Side-chain changes in a nanobody against ubiquitin-related modifier 1

The starting design is a nanobody whose three binding loops, CDR1 to CDR3, sit across the β-sheet of ubiquitin-related modifier 1 and reach the loops and helix beside it.

Target sequence: MAAPIAVHLEFGGGAELLFNGVKEHQVTLPGQSEPWDMKQLLVWIQQNLLKERPELFVQGQSVRPGILVLINDADWELMGELGYQLQDRDNVVFISTLHGG

Starting nanobody: QLQLVESGGGLVQAGGSMRLSCAASGSITDRIRGWHRQAPGKQRELVAAIGISRAIYDDSVKGRFTISRDNTKNTVYLQMNSLKVEDTAVYYCARVRPVSEDKNYWGQGTQVTVSS

A model of the two together, with the target as the first chain:
Amino acid sequence: MAAPIAVHLEFGGGAELLFNGVKEHQVTLPGQSEPWDMKQLLVWIQQNLLKERPELFVQGQSVRPGILVLINDADWELMGELGYQLQDRDNVVFISTLHGG
Amino acid sequence: QLQLVESGGGLVQAGGSMRLSCAASGSITDRIRGWHRQAPGKQRELVAAIGISRAIYDDSVKGRFTISRDNTKNTVYLQMNSLKVEDTAVYYCARVRPVSEDKNYWGQGTQVTVSS
């Protein structure tokens, strides 16, 4: 049984437009039987935070190709991408260029 | 301690090309870095960013600008082709942090002026 964890989420470069303009989200992921990973976090974000246009945030089970992801200031490619197991107080950043010119 | 030095700006005619460089002296080589620009009277905007294997671009520059990195020199480049007057701005290199501008270390920037 995994305890709840607190995660800091940031959306930038225009990605925040999908979240009513809110760039920072401090969230608590509830306790569950399995540890939280990034795949589950993306589902949670879609269900709990995403306001519109899911096709601009996710494609299949991952982020859209035009989004870069940082976990604790490192490109998530170094961290295991969808399989990264989240730790309490992790910082996750989603960067897109969805702003108008 | 992070220090960023932008260079390569100047005056260029529309349709021309220019390459910007951003050398970092700190421990930022494994982070996502980006080029932002700020035209007079406008907000700073992200135009390109690069991770380990992928780059993203604002629609207004896609197909014309290419961001790249040389990890042996701890340097990120922005190759700008087919320049337009609308590209005139001060260009800044920074690591990409979406929360307020005061959480980023902004350099002096480099002026790019595109004349018609």
């Amino acid at each position: 049984m995994a305890a709840p964890i607190a995660v800091h989420l940031e959306f930038g470069g225009g990605a925040e437009l999908l979240f009513n303009g809110v760039k920072e989200h401090q969230v608590t992921l509830p306790g569950q039987s399995e540890p939280w990973d990034m795949k589950q976090l993306l589902v949670w974000i879609q269900q709990n935070l995403l306001k519109e246009r899911p096709e601009l945030f996710v494609q299949g089970q991952s982020v859209r190709p035009g989004i870069l992801v940082l976990i604790n200031d490192a490109d998530w490619e170094l961290m295991g991408e969808l399989g990264y197991q989240l730790q309490d107080r992790d910082n996750v950043v989603f960067i897109s260029t969805l702003h108008g010119g | 301690q992070l220090q960023l030095v932008e260079s390569g700006g100047g005056l260029v005619q529309a349709g021309g090309s220019m390459r910007l460089s951003c050398a970092a002296s700190g421990s930022i080589t494994d982070r996502i870095r980006g080029w932002h620009r700020q035209a007079p009277g406008k907000q700073r905007e992200l135009v390109a960013a690069i991770g380990i294997s992928r780059a993203i671009y604002d629609d207004s520059v896609k197909g014309r600008f290419t961001i790249s990195r040389d990890n042996t020199k701890n340097t990120v480049y922005l190759q700008m082709n087919s320049l337009k007057v609308e590209d005139t701005a001060v260009y800044y290199c920074a690591r990409v942090r979406p929360v307020s501008e005061d959480k980023n270390y902004w350099g002096q920037g480099t002026q790019v002026t595109v004349s018609s």

Numbering runs sequentially along each chain and follows no antibody scheme. The binder's Ile32, Ile56 and Val96 cover a hydrophobic patch formed by target Leu68, Leu70 and Ile95. Around it, binder Arg54 hydrogen-bonds to the backbone of target Pro65 and Ile67, while other CDR2 and CDR3 residues meet an acidic stretch of the target, Asp73, Asp75 and Glu77. All structures and effects described here come from computer models, with no experimental test behind them.

Trial 1, Ala49→Ser, is expected to reduce affinity greatly. The alanine only grazes target Leu68, yet the serine variant cannot be placed reliably on the target. The contacts do not explain so large an effect.

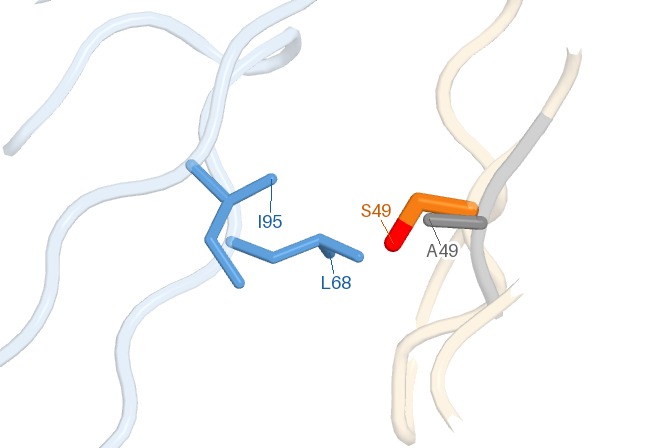
Ala49→Ser overlaid on the earlier pose, with the old side chain gray, the new one orange, and target Leu68 and Ile95 blue. Each close-up shows one of several predicted models, with close polar atoms joined by dashes; the text goes by what most predictions agree on, which may be fewer bonds.

In trial 2, Ser53→Leu/Arg97→Asn/Pro98→Trp, a large reduction in affinity is expected. Originally the serine hydrogen-bonds to target Glu77, the arginine pairs with target Asp73, and the proline rests on target Phe11, Gly12 and Val93. No dependable complex emerges for the variant, perhaps because of lost polar partners, added bulk or both.

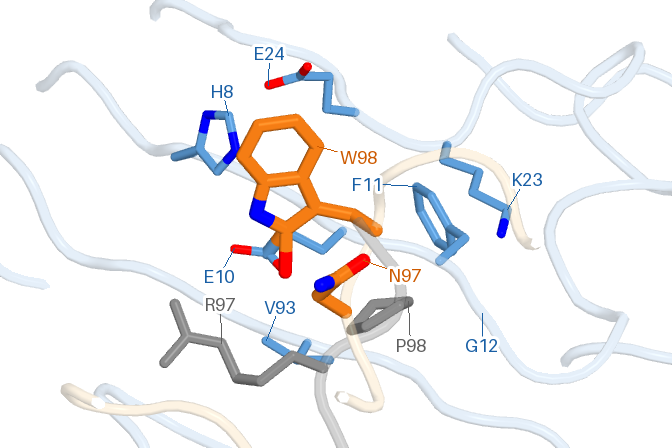
Pro98→Trp and Arg97→Asn, with target Glu10, Phe11, Gly12 and Val93.

Trial 3, Ile56→Met/Tyr57→Leu/Asp58→Ala, is expected to leave affinity about the same and is not kept. Methionine retains the isoleucine's contact with target Leu68 and Thr97 but loses Gly66, Ile95 and Ser96. The hydrogen bonds from binder positions 57 and 58 to target Thr97 and His99 also disappear. A new salt bridge from binder Arg95 to target Asp73 may compensate.

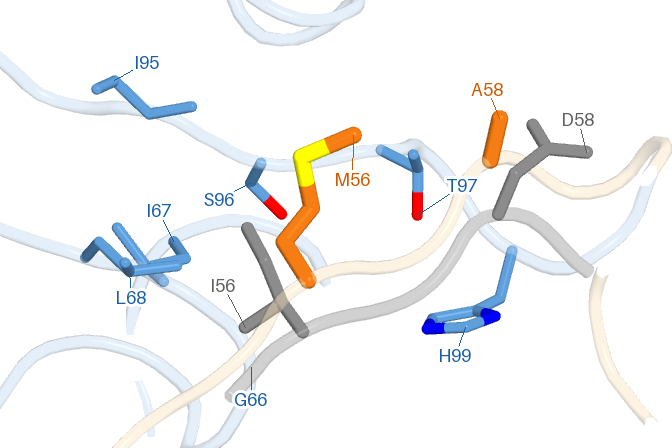
Ile56→Met and Asp58→Ala, with target Leu68, Ile95, Thr97 and His99.

Ile52→Ser, in trial 4, also leaves predicted affinity essentially unchanged. The serine keeps the backbone hydrogen bond to target Asp75 and adds side-chain bonds to Asp75 and Glu77, against which the isoleucine packed. Polar bonding seems to trade evenly for nonpolar contact, and the starting design remains the running best.

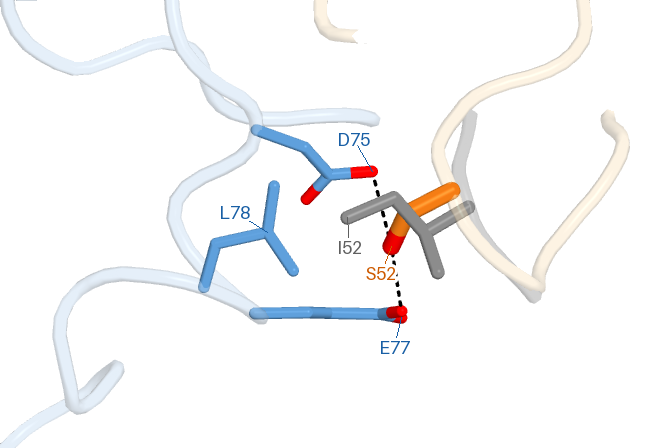
Ile52→Ser beside target Asp75, Glu77 and Leu78.

Trial 5 makes Arg54→Trp/Tyr57→Leu, and affinity is expected to fall sharply. The variant has no trustworthy placement. Tryptophan probably cannot reproduce the arginine's hydrogen bonds to the backbone of target Pro65 and Ile67. Since binder Leu57 was tolerated in trial 3, tryptophan is the likelier cause, although it is not tested alone.

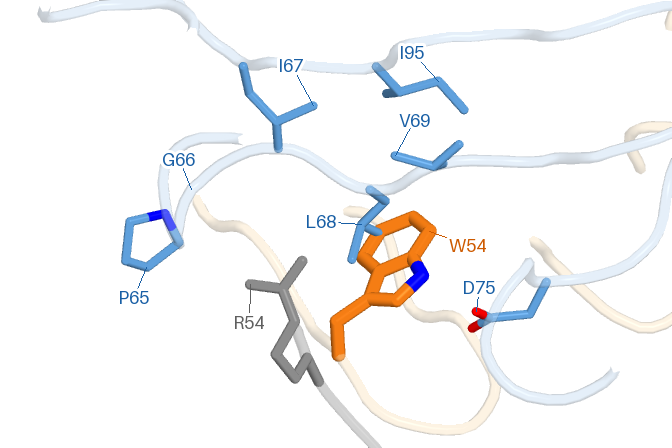
Arg54→Trp overlaid on the earlier pose, near target Pro65, Ile67 and Leu68.

Trial 6, Asp58→Tyr/Pro98→Lys, is expected to reduce affinity. Tyrosine lies against target His99 where aspartate hydrogen-bonded to it. Lysine forms salt bridges with target Glu10 and Glu24, but the proline's packing is lost, and binder Val99 no longer rests on those glutamates. New charge pairs may not repay the packing they displace.

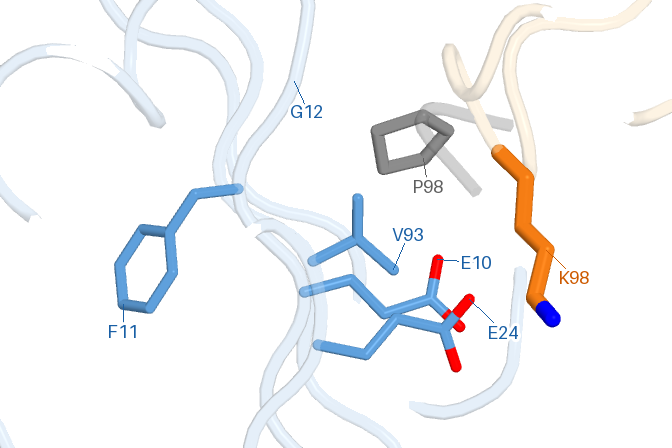
Pro98→Lys among target Glu10, Phe11, Glu24 and Val93.

Trial 7, Asp30→Gly, is expected to enhance affinity. The aspartate only brushes target Asp73, Ala74 and Asp75, whereas glycine makes a backbone-to-backbone hydrogen bond with Asp75. Removing a negative charge beside this acidic stretch plausibly lets CDR1 approach, and glycine's flexibility may help. This variant becomes the running best.

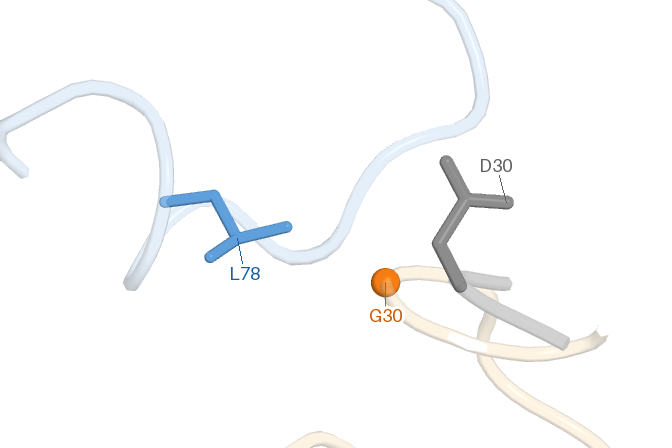
Asp30→Gly, shown with target Leu78.

With Arg33→Met/Ile52→Ser, trial 8 is expected to enhance affinity further, and both changes are carried forward. Binder position 33 makes no lasting target contact before or after. The serine adds a side-chain hydrogen bond to target Asp75, while binder Ser53 and Ser100 gain bonds to target Glu77 and Glu10, respectively. Ile52→Ser alone made little difference in trial 4, so the gain may depend on the binder's Met33 or the Gly30 now present.

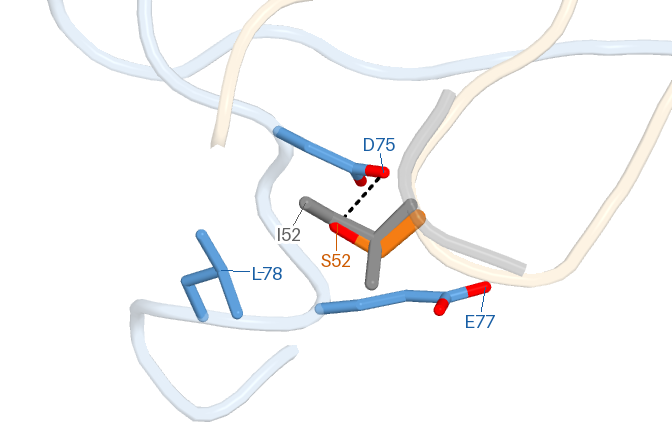
Ile52→Ser, with target Asp75, Glu77 and Leu78.

Trial 9 introduces Ser52→Gly/Val99→Leu, which is expected to reduce affinity. Glycine keeps the backbone bond to target Asp75 but has no hydroxyl to offer it. The valine's backbone bond to target Glu10 and packing against Glu24 give way to glancing contacts with leucine. Either loss could account for the result.

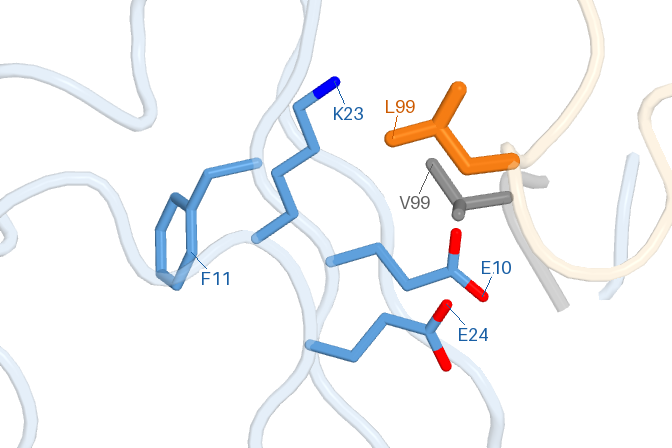
Val99→Leu near target Glu10, Phe11, Lys23 and Glu24.

For trial 10, Ala49→Ile/Ser52→Gln/Val96→His, the expected reduction in affinity is large. No reliable complex is obtained, so the new contacts are unknown. Each change enlarges a side chain, near target Leu68, Asp75 and Ile95 respectively, which makes crowding a reasonable guess.

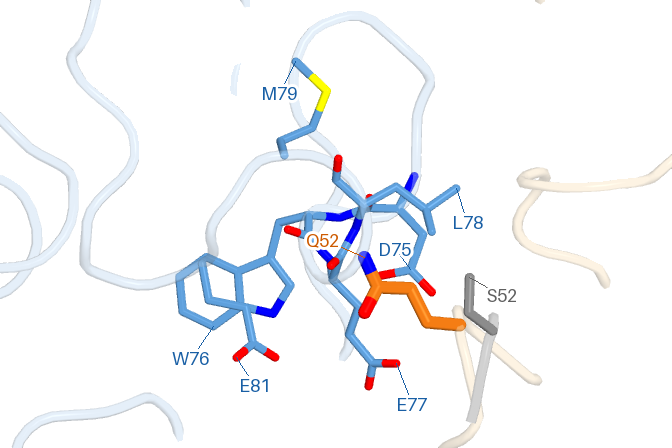
Ser52→Gln overlaid on the earlier pose, near target Asp75, Glu77 and Leu78.

Ile32→Leu/Arg54→Ser/Ser100→Asp, in trial 11, is expected to reduce affinity markedly. Leucine still covers target Leu68 and Leu70, but the short serine loses the arginine's bonds to the target backbone and its salt bridge with target Glu77. Binder position 100 no longer bonds to target Glu10, perhaps because the carboxylates repel.

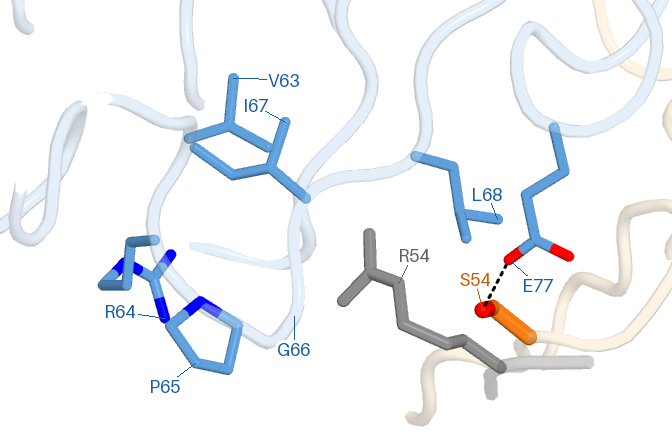
Arg54→Ser, with target Pro65, Ile67, Leu68 and Glu77.

Trial 12 makes Ile32→Leu alone, and predicted affinity is reduced. Both isomers touch target Leu68, Leu70 and Asp75, so the contacts give no explanation, though the β-branched shape of isoleucine may fit better. The steeper fall in trial 11 suggests that the other changes there carry an additional cost.

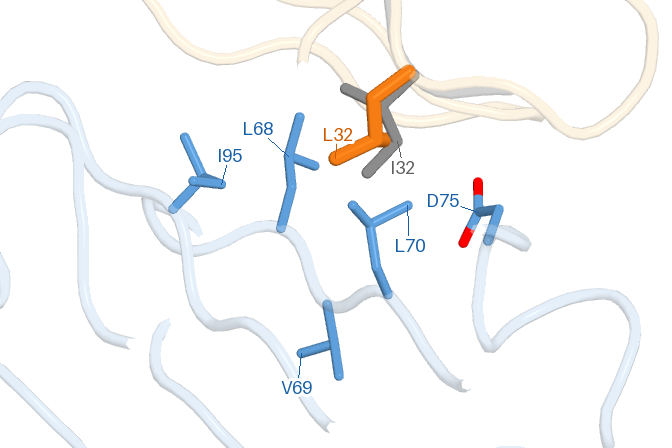
Ile32→Leu against target Leu68, Leu70, Asp75 and Ile95.

Trial 13, Ala55→Pro/Val96→Ile/Pro98→Gly, is expected to enhance affinity greatly. Binder position 55 remains out of steady contact, though proline may stiffen CDR2. Isoleucine meets target Ile95 as valine did, with more nonpolar surface to offer. Glycine gives up most of the packing on target Val93 but may let CDR3 resettle: binder Arg97 pairs with target Asp73 and binder Val99 reaches target Phe11, while binder Ser100 releases target Glu10. The changes cannot be credited separately, and all three pass into the running best.

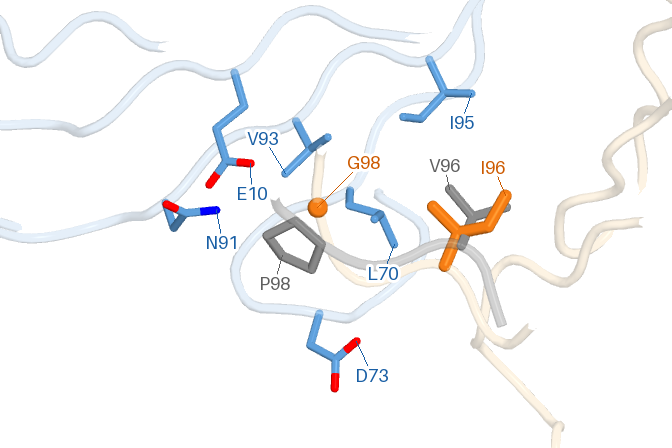
Val96→Ile and Pro98→Gly, with target Glu10, Asp73, Val93 and Ile95.

In trial 14, Ile56→Gln is expected to reduce affinity. Glutamine gains a hydrogen bond to the backbone of target Gly66 but loses contact with Ile95 and Ser96. Nearby, binder Arg54 and Tyr57 lose their hydrogen bonds to the target. Together with the tolerance of methionine in trial 3, this suggests that the site prefers a nonpolar side chain.

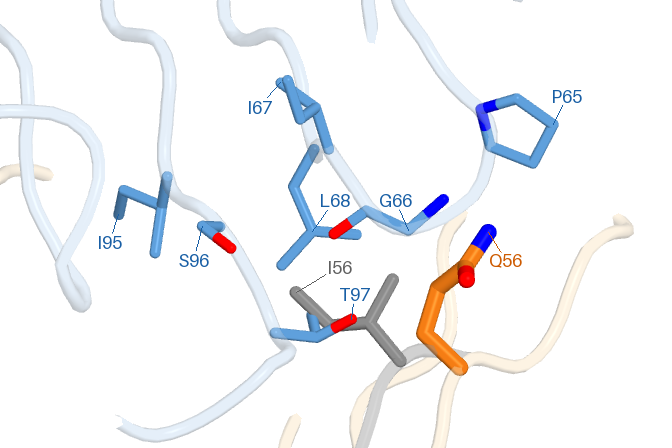
Ile56→Gln among target Gly66, Leu68, Ile95 and Thr97.

Trial 15, Arg54→Leu/Lys103→Arg, lowers the expected affinity. Either basic residue at binder position 103 forms a salt bridge with target Glu10. Leucine, however, merely skims target Leu68, and its side chain cannot donate hydrogen bonds to target Pro65 and Ile67. The contacts point toward the loss of binder Arg54 without isolating it.

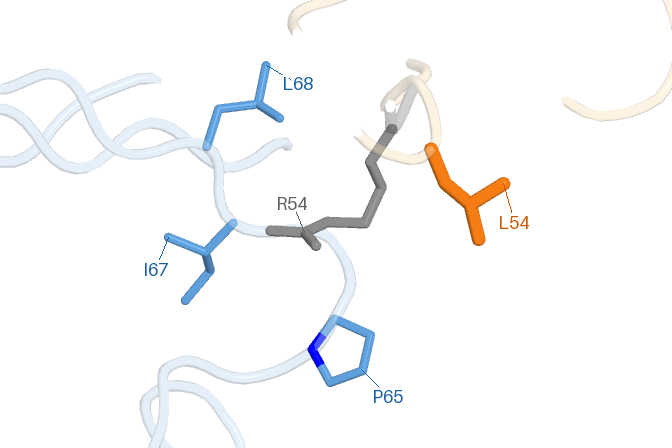
Arg54→Leu beside target Pro65, Ile67 and Leu68.

Gly30→Arg/Arg95→Thr, in trial 16, is expected to reduce affinity. The new arginine preserves the backbone bond to target Asp75 and adds contact with Leu78, so that bond does not require glycine. Threonine forfeits the salt bridge to target Asp73, and binder Arg31 loses its bond to that residue's backbone. These losses seem the likelier cause.

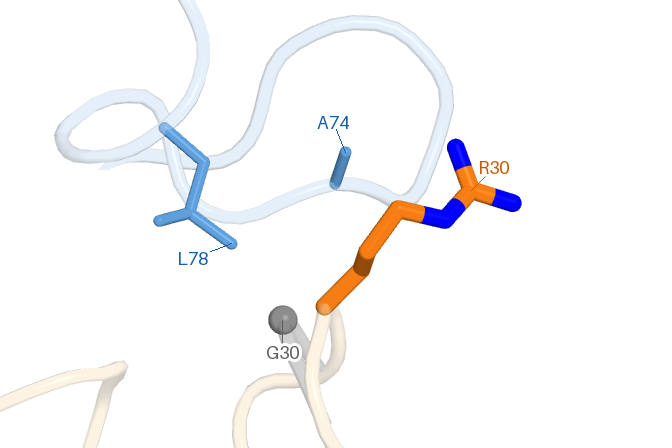
Gly30→Arg near target Ala74 and Leu78.

Trial 17 combines Gly51→Glu/Arg54→Phe/Arg95→Gly, and a severe reduction in affinity is expected. Where glycine made only faint contact, glutamate brings negative charge close to target Asp75 and Glu77. Phenylalanine touches target Pro65 without the arginine's hydrogen bonds, and the salt bridge from binder position 95 to target Asp73 vanishes. All three changes may contribute.

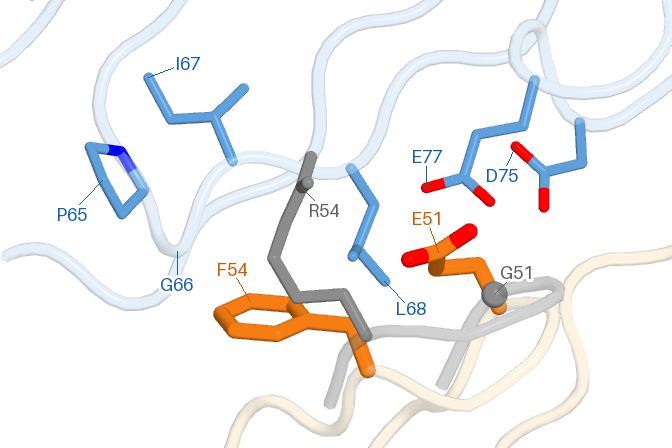
Arg54→Phe and Gly51→Glu, with target Pro65, Leu68, Asp75 and Glu77.

The best design overall is that of trial 13, with a predicted affinity far above that of the start. It carries Asp30→Gly/Arg33→Met/Ile52→Ser/Ala55→Pro/Val96→Ile/Pro98→Gly.

Final nanobody: QLQLVESGGGLVQAGGSMRLSCAASGSITGRIMGWHRQAPGKQRELVAAIGSSRPIYDDSVKGRFTISRDNTKNTVYLQMNSLKVEDTAVYYCARIRGVSEDKNYWGQGTQVTVSS

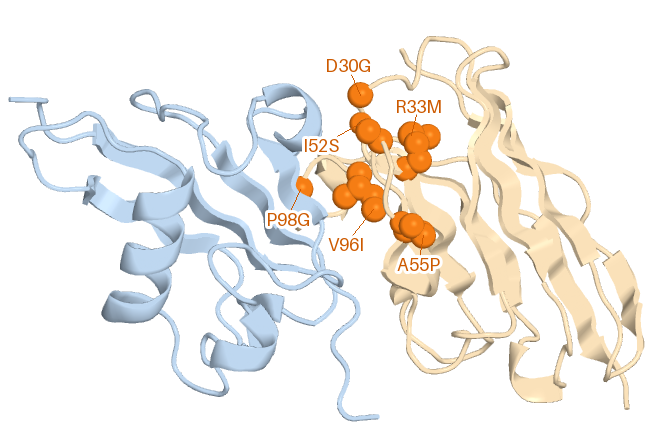
The whole final complex, with the target pale blue, the binder pale orange, and side chains that differ from the start as orange spheres.

Against this target, the predictions favor a nonpolar center with a polar, positively charged rim. Isoleucines at binder positions 32, 56 and 96 cover target Leu68, Leu70 and Ile95. Binder Arg54 holds the target backbone at Pro65 and Ile67, and every variant lacking it fares worse, although each also carries other changes. Binder Arg31, Arg95 and Arg97 pair with target Asp73, and the binder's small Gly30, Ser52 and Ser53 supply hydrogen bonds along target Asp75 and Glu77. At target Glu10, binder Val99 provides packing and a backbone bond, and binder Lys103 an opposite charge.

The same predictions argue against acidic side chains at binder positions 30, 51 and 100, which face the target's own carboxylates, and against leucine at binder position 32, glutamine at 56 or replacing the alanine at 49. More tentatively, they favor keeping binder position 98 small.